Scientist: The target is the bacterial transcriptional regulator MntR: MTIRESAEMYLETILVLSEKGAVRAIDIARAMNFSRPSVSVTVHNLEREHYLSISEDSTIKLEPKGLEIAERIYERHKVLSQLLESIGVSKETAAEDACKIEHDISEETFNCIKKAIKKSGLTAKAAPKASAKAKTTSTKKSK

The starting design is a 74-residue minibinder: GIKAVLKKALAEVFSKGGSKKSRKKIERLLKRYEKDFDEAFDEDDEEDREVYDEYVEQFADFFLEKALEILKND

The two are predicted to dock like this:
Amino acid sequence: MTIRESAEMYLETILVLSEKGAVRAIDIARAMNFSRPSVSVTVHNLEREHYLSISEDSTIKLEPKGLEIAERIYERHKVLSQLLESIGVSKETAAEDACKIEHDISEETFNCIKKAIKKSGLTAKAAPKASAKAKTTSTKKSK
Amino acid sequence: GIKAVLKKALAEVFSKGGSKKSRKKIERLLKRYEKDFDEAFDEDDEEDREVYDEYVEQFADFFLEKALEILKND
């Protein structure tokens, strides 16, 4: 996993957690199952690069630069998970594999995938919105 | 340790000047960085101890750059 892919995973995770409330480095470490020192270093590096800000009480907020990336990766996660589920991949495996793909494909490829999904009618199932939006309820895939 | 290294960085930043308002802001930043490091790093954890010096250096660099930004916008 490249440094860029790692940073994108952090920013997406922060976006998801921010839907639940205030975000701190410990929340990120728990969500990603990474060590506290490693997460703290990464978060402070992202602050240095202006992807996020850290308040005096150590809460984390995405800056516009970081939010743009997080939202882009979140959309990819949602669409790729939906595609994989629609072709028979289990929900858990689809989400895991979407995470592996979402950082490495070009915008051109992603846009073509979205168009192909619309043309084929593979939009019947909702993507797992909660994994990218920090929603704690299960997805409504049964519906 | 982290406190000694950050205090040394603070002295370097203050050698460049700064208003009373900016110096107070930088001192609060120092306290935040010390807190963030202490909450992340467990001196009794063998894995943390193996990377301690590296993490101290990185945090000092992050603090220095952020503190200099505060002075620049003074």

How does it sit?

Colleague: Mainly through its second and third helices. From helix 3, binder Y55, F59 and F62 cover a target helix running from P37 to R48, while binder E65 pairs with target R48. From helix 2, binder D36 hydrogen-bonds to target H44 and S58, and binder R28 and R32 form salt bridges with target E56 and E47, respectively. All structures and outcomes here are computed, and none has been checked by experiment.

Scientist: What does A40V/K66P do?

Colleague: It gives a large predicted loss, with no reliable placement on the target. Binder A40 in helix 2 only grazes target R36, P37 and S40, as binder K66 in helix 3 does target E47. Valine may crowd the first site and proline may distort the helix, but their effects can't be separated.

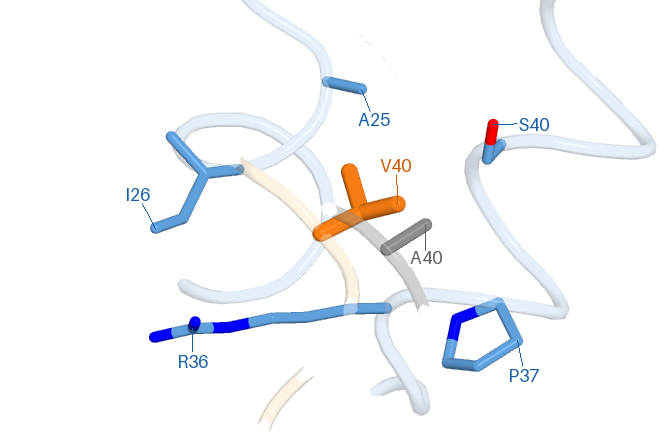
A40V beside target R36, P37 and S40, with the old side chain gray, the new one orange and target residues blue. Each close-up shows one of several predicted models, with close polar atoms joined by dashes; the text follows the consensus of the predictions, so the two can differ.

Scientist: And F62W?

Colleague: That mutant is a poorer predicted binder. Tryptophan lies against the same target residues as phenylalanine: V41, H44, N45 and R48. The contacts don't explain the loss, though the larger ring may fit less comfortably.

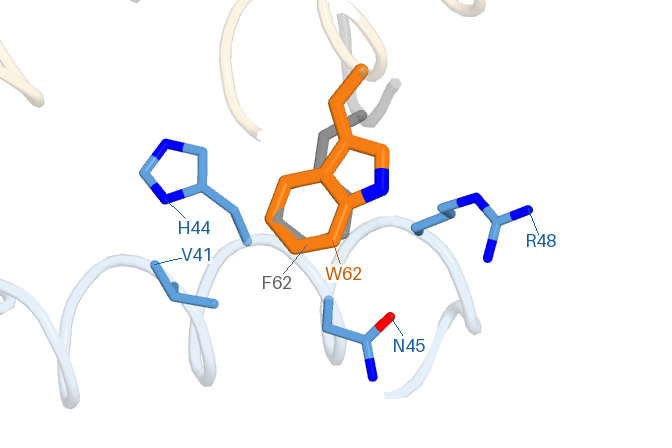
F62W among target V41, H44, N45 and R48.

Scientist: What about K66Q?

Colleague: It is predicted to be helpful, and becomes the parent sequence. Where lysine hardly reaches target E47, glutamine rests against it and donates a hydrogen bond. A well-placed neutral amide seems to offer more here than a loosely held opposite charge.

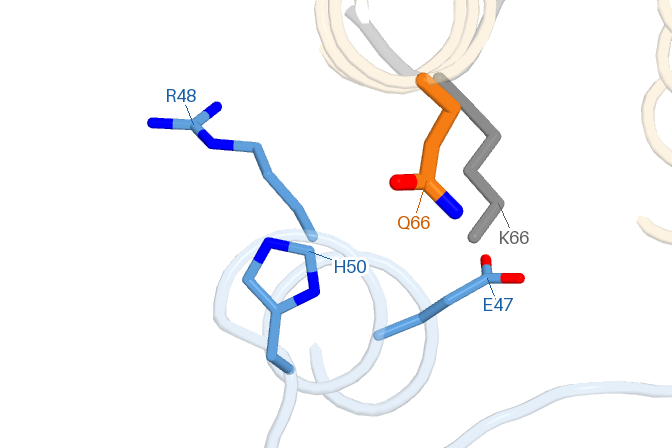
K66Q with target E47, R48 and H50.

Scientist: How does E39L/A40F/F41A/F59T fare?

Colleague: It is a far poorer predicted binder, and its docking is uncertain. In the parent sequence, E39 has a backbone hydrogen bond with target R36, loop residue F41 touches target P37, and F59 covers target S40, V41 and H44. Removing two rings while adding one at binder position 40 probably reshapes the surface badly, but no single mutation can be blamed.

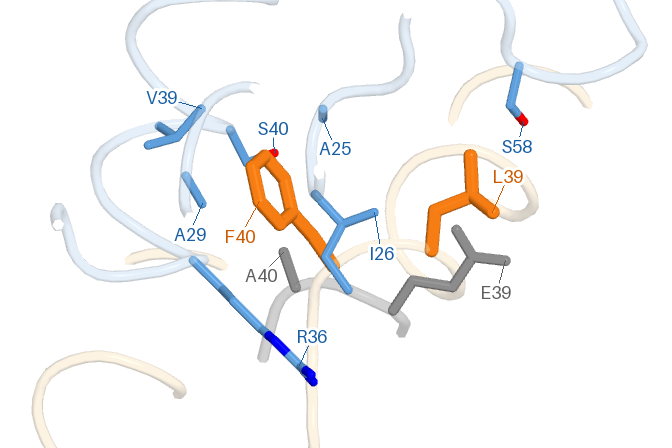
A40F and E39L near target I26, R36, S40 and S58.

Scientist: And D36A/A40G/Q58F/F59Q?

Colleague: The predicted loss is large, and no convincing complex forms. Alanine can't supply binder D36's hydrogen bonds to target H44 and S58, glycine may loosen helix 2, and glutamine replaces the ring of binder F59. Binder Q58, which only brushes target V41, becomes bulky. Any of these could contribute.

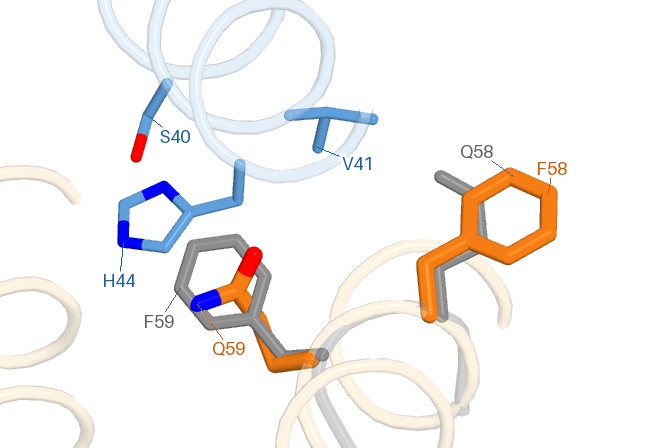
Q58F and F59Q overlaid on the parent sequence's pose, with target S40, V41 and H44.

Scientist: What happens with R32H/E39D?

Colleague: The pair is predicted to be very harmful, leaving the binding mode unresolved. In the parent sequence, R32 pairs with target E47, hydrogen-bonds to H44 and lies along I54 and E56. Histidine is shorter and mostly neutral, so it is the natural suspect, though this mutant alone can't clear E39D.

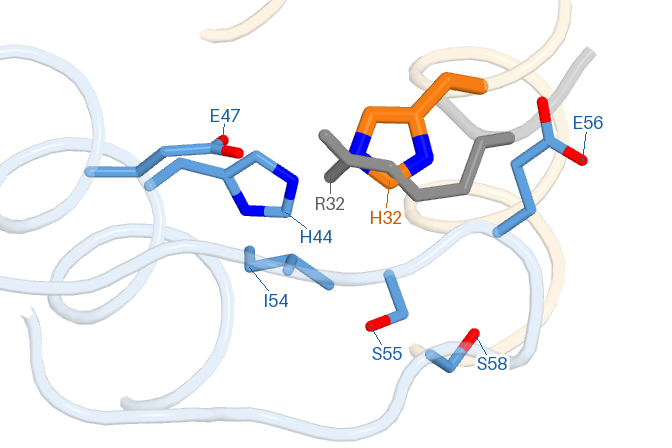
R32H with target H44, E47, I54 and E56.

Scientist: What about F62N/E65D?

Colleague: That is a predicted loss. Binder N62 hydrogen-bonds to target N45 but gives up the ring's broad contact from V41 to R48. Binder D65 keeps the salt bridge to target R48, so the missing ring is the likelier cause.

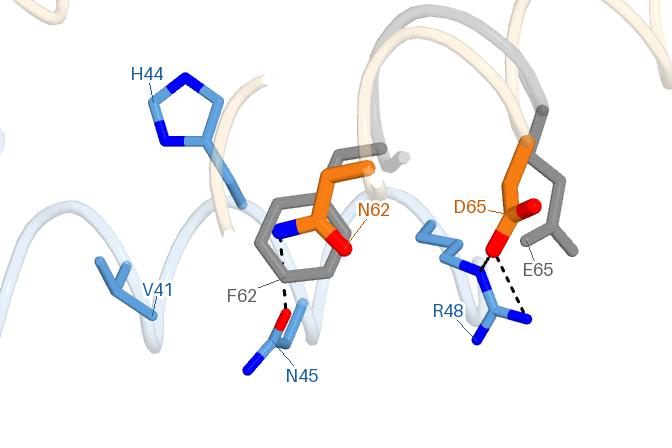
F62N and E65D facing target V41, H44, N45 and R48.

Scientist: And E39D alone?

Colleague: It is predicted to be harmless, with no real gain either, so the parent sequence stays. The backbone hydrogen bond with target R36 fades to a faint touch, apparently at little cost. That points to R32H as the main problem in the earlier pair.

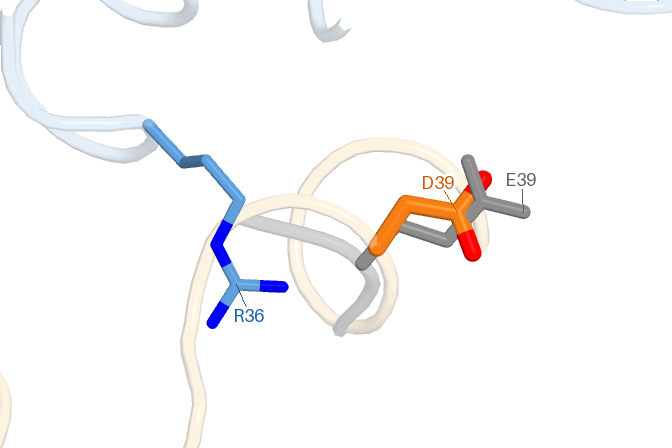
E39D next to target R36.

Scientist: What does A40N do?

Colleague: It brings a large predicted loss. Asparagine presses against target R36 and S40, while far along the interface binder Q66 stops resting on target E47 and binder E69 loses its hydrogen bond to target H50. I infer that extra bulk here nudges the whole binder out of position.

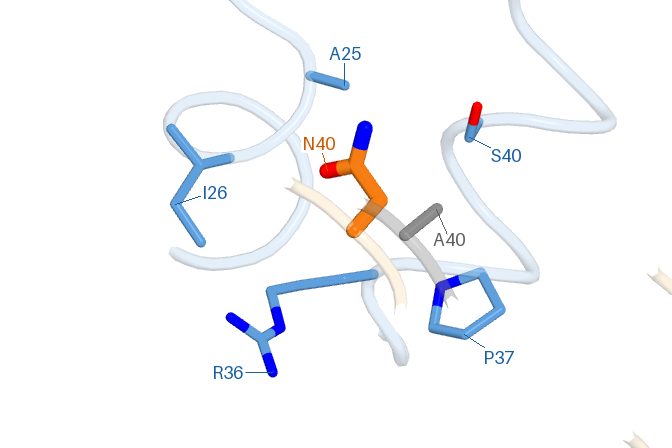
A40N with target R36, P37 and S40.

Scientist: How about D36G/F62E?

Colleague: This mutant is a much poorer predicted binder and has no dependable docking. It removes both partners flanking target H44 at these positions: binder D36, with its hydrogen bonds, and the ring of binder F62. A charge near the nonpolar target V41 may add to the damage.

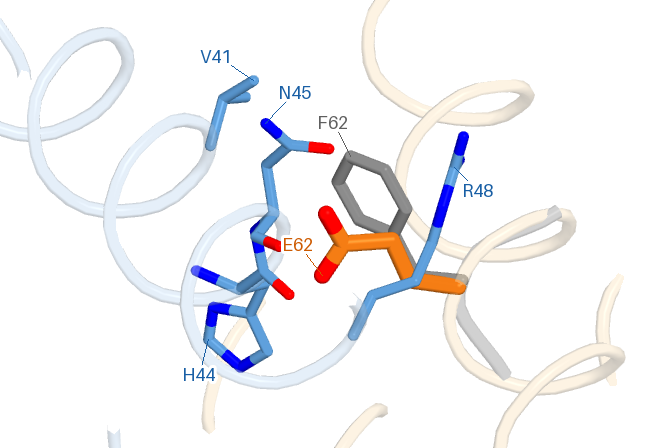
F62E overlaid on the parent sequence's pose, with target V41, H44, N45 and R48.

Scientist: And R32L/F59Y/E65Y/E69D?

Colleague: Together they are predicted to be very harmful, and the binder's position becomes uncertain. Leucine and tyrosine at 32 and 65 can't make the salt bridges to target E47 and R48. Binder position 59 also acquires a hydroxyl, and position 69 has less reach toward target H50. Their shares are unknown.

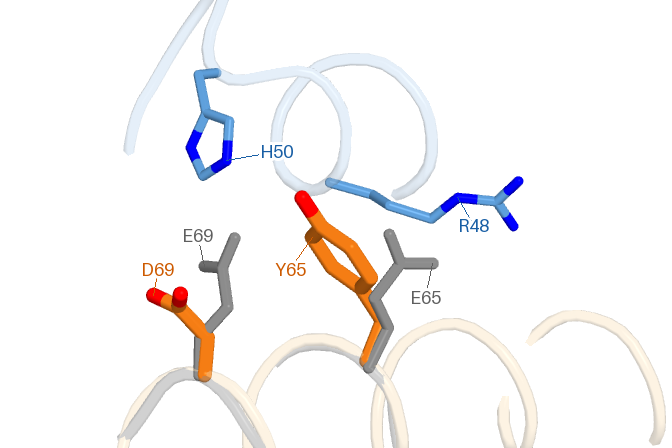
E65Y and E69D overlaid on the parent sequence's pose, with target R48 and H50.

Scientist: What comes of R32F/D36E?

Colleague: A predicted loss. Binder F32 lies against target H44, I54 and E56 but can't pair with E47. Binder E36 keeps the hydrogen bonds to target H44 and S58, though it no longer nestles against H44. Binder F59, Q66 and E69 each lose a contact too. A ring seems to replace only the nonpolar part of arginine's role, although the longer acid may share the blame.

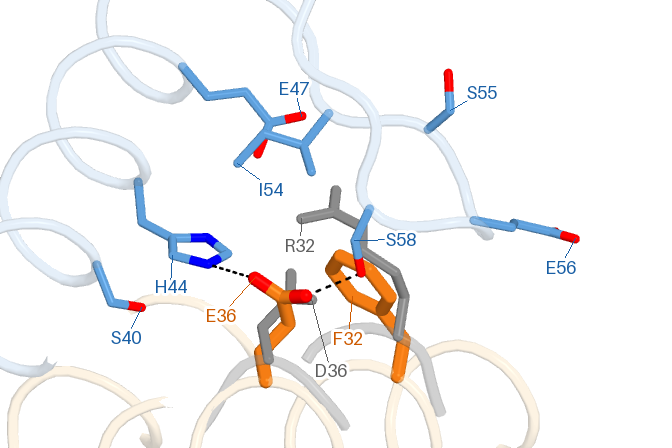
R32F and D36E with target H44, E47, I54, E56 and S58.

Scientist: And R32L/F41K?

Colleague: The predicted loss is large, with no trustworthy arrangement of the two chains. Leucine forfeits binder R32's polar bonds to target H44 and E47, and lysine replaces the binder ring touching target P37. This fits a need for arginine at 32, without isolating it.

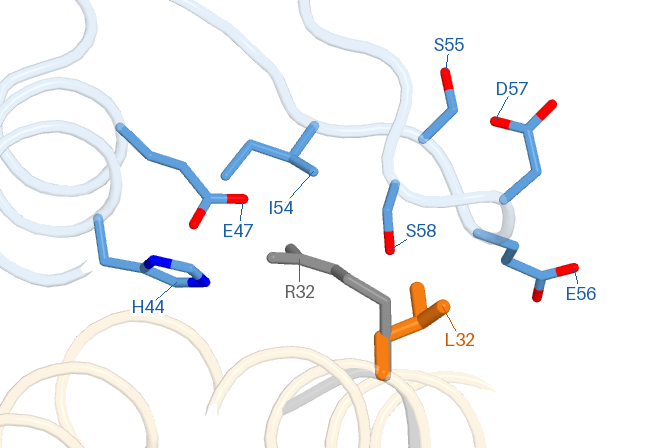
R32L overlaid on the parent sequence's pose, with target H44, E47, I54 and E56.

Scientist: What about D48N/E65D?

Colleague: This is a better predicted binder, and both mutations enter the parent sequence. Binder N48 has no lasting target contact, whereas D48 touches target P37. Binder D65 keeps the contact and salt bridge with target R48. The contacts don't explain the gain, but D65's presence here strengthens the case against F62N in their earlier pairing.

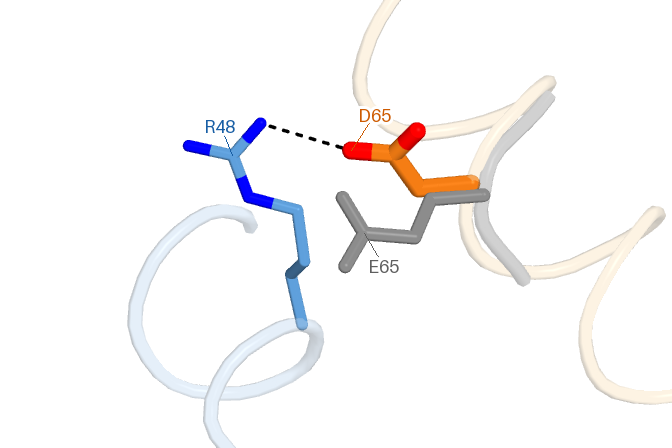
E65D beside target R48.

Scientist: How does F62N/Q66D do?

Colleague: It is predicted to be very harmful, and no clear binding mode emerges. Beyond losing the ring at binder position 62, it swaps the amide bonded to target E47 for an acid. Repulsion between the carboxylates could explain why it fares worse than F62N/E65D.

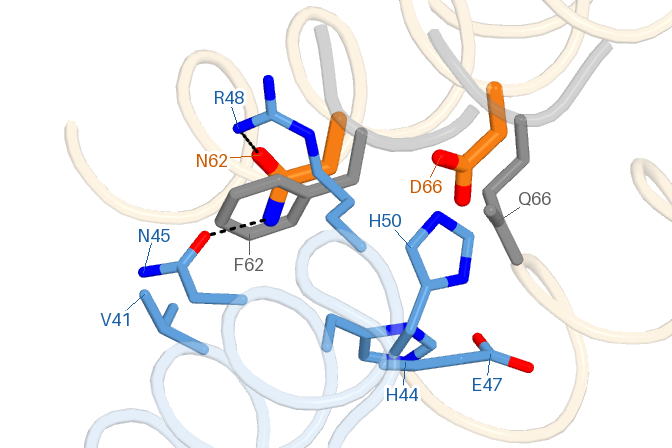
F62N and Q66D with target V41, H44, N45, E47 and R48.

Scientist: And F59R?

Colleague: That mutation alone causes a large predicted loss. Arginine keeps contact with target H44 but not S40 or V41, and the binder shifts. New contacts appear, including a hydrogen bond from binder E39 to target S58, but binder R28 and R32 lose their salt bridges to target E56 and E47. A long, charged side chain seems ill suited to this partly nonpolar patch.

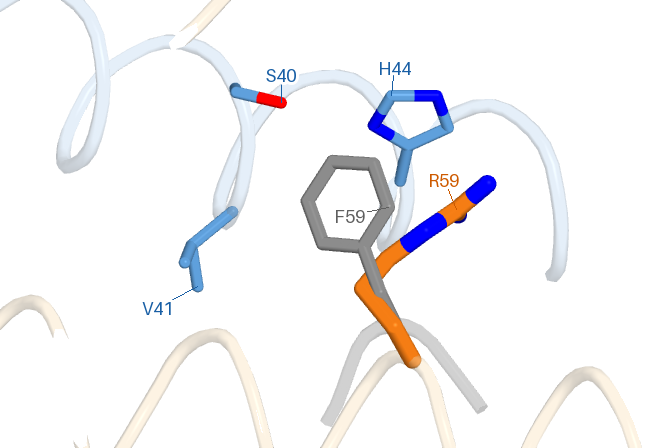
F59R with target S40, V41 and H44.

Scientist: What about F62Q/E69Q?

Colleague: It is a far poorer predicted binder. Of the ring's four target partners, binder Q62 keeps only R48, and binder Q69 lets go of target H50. Binder Y33 loses its hydrogen bond to target E47, and D65 and Q66 sit less snugly. Losing the ring probably matters, though E69Q may too.

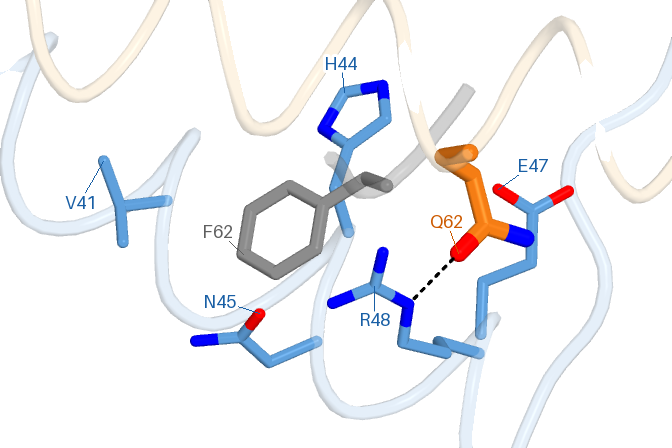
F62Q with target V41, H44, N45, E47 and R48.

Scientist: And R28L/K35R/N48D/F59M?

Colleague: That is a predicted gain, so it becomes the parent sequence. In helix 2, R35 hydrogen-bonds to target S58 and the backbone of E56, which lysine only skims. Binder L28 stays against target E56 without the salt bridge. Restored binder D48 touches target P37 again, and binder M59 keeps only target H44.

Elsewhere, binder R32 gains a hydrogen bond to the target I54 backbone, binder Y55 gains one to target S40, and binder A40 settles against target R36, while binder Y33, F41 and Q66 each lose a contact. Arginine's extra hydrogen-bond donors at 35 are a plausible source of the gain, but no mutant isolates it.

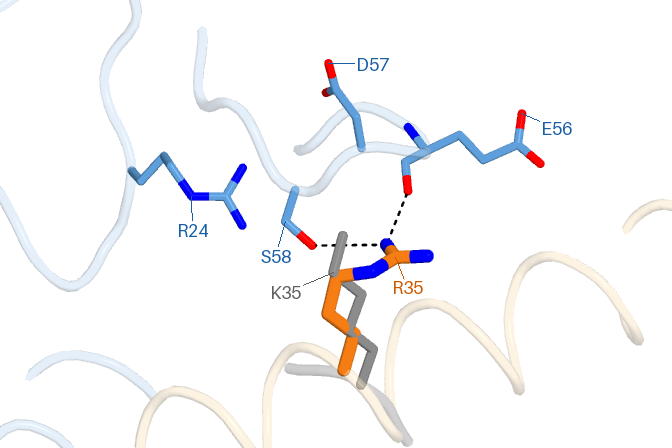
K35R with target R24, E56, D57 and S58.

Scientist: Which design is best overall?

Colleague: That one. It carries R28L/K35R/F59M/E65D/K66Q relative to the start and is a far better predicted binder, with a confidently modelled interface.

Its sequence is: GIKAVLKKALAEVFSKGGSKKSRKKIELLLKRYERDFDEAFDEDDEEDREVYDEYVEQMADFFLDQALEILKND

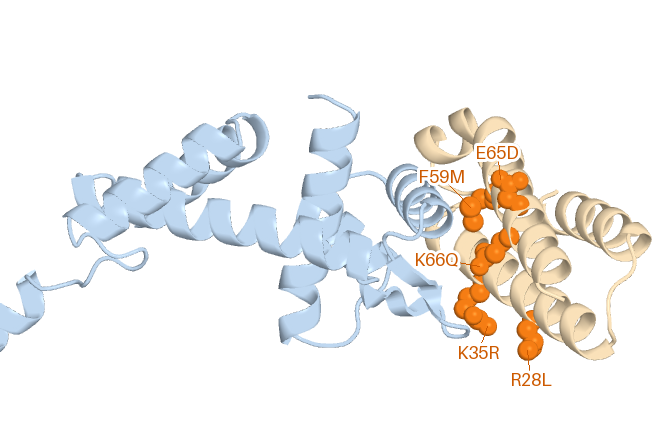
The final complex, with the target pale blue, the binder pale orange and side chains that differ from the start as orange spheres.

Scientist: So what does this target want from a binder?

Colleague: The predictions favor nonpolar cover along the target helix, bordered by well-placed polar groups. On binder helix 3, that means Y55 over target P37, S40 and V41, phenylalanine or methionine at 59 against target H44, and phenylalanine at 62 spanning target V41 to R48. Beside them, they favor an acid at 65 for target R48 and glutamine at 66 for target E47.

On binder helix 2, they favor arginine at 32 for target E47 and I54, aspartate at 36 for target H44 and S58, and a small alanine at 40. Arginine at 35 suits the target's E56 backbone and S58, though its benefit appears only in combination. Binder position 39 accepts either acid, and the salt bridge from 28 seems dispensable.

The things to avoid are replacing binder R32, adding bulk at 40, putting arginine at 59, and using tryptophan or a polar side chain at 62. Proline or an acid at 66 also looks risky, although each appears only alongside another mutation.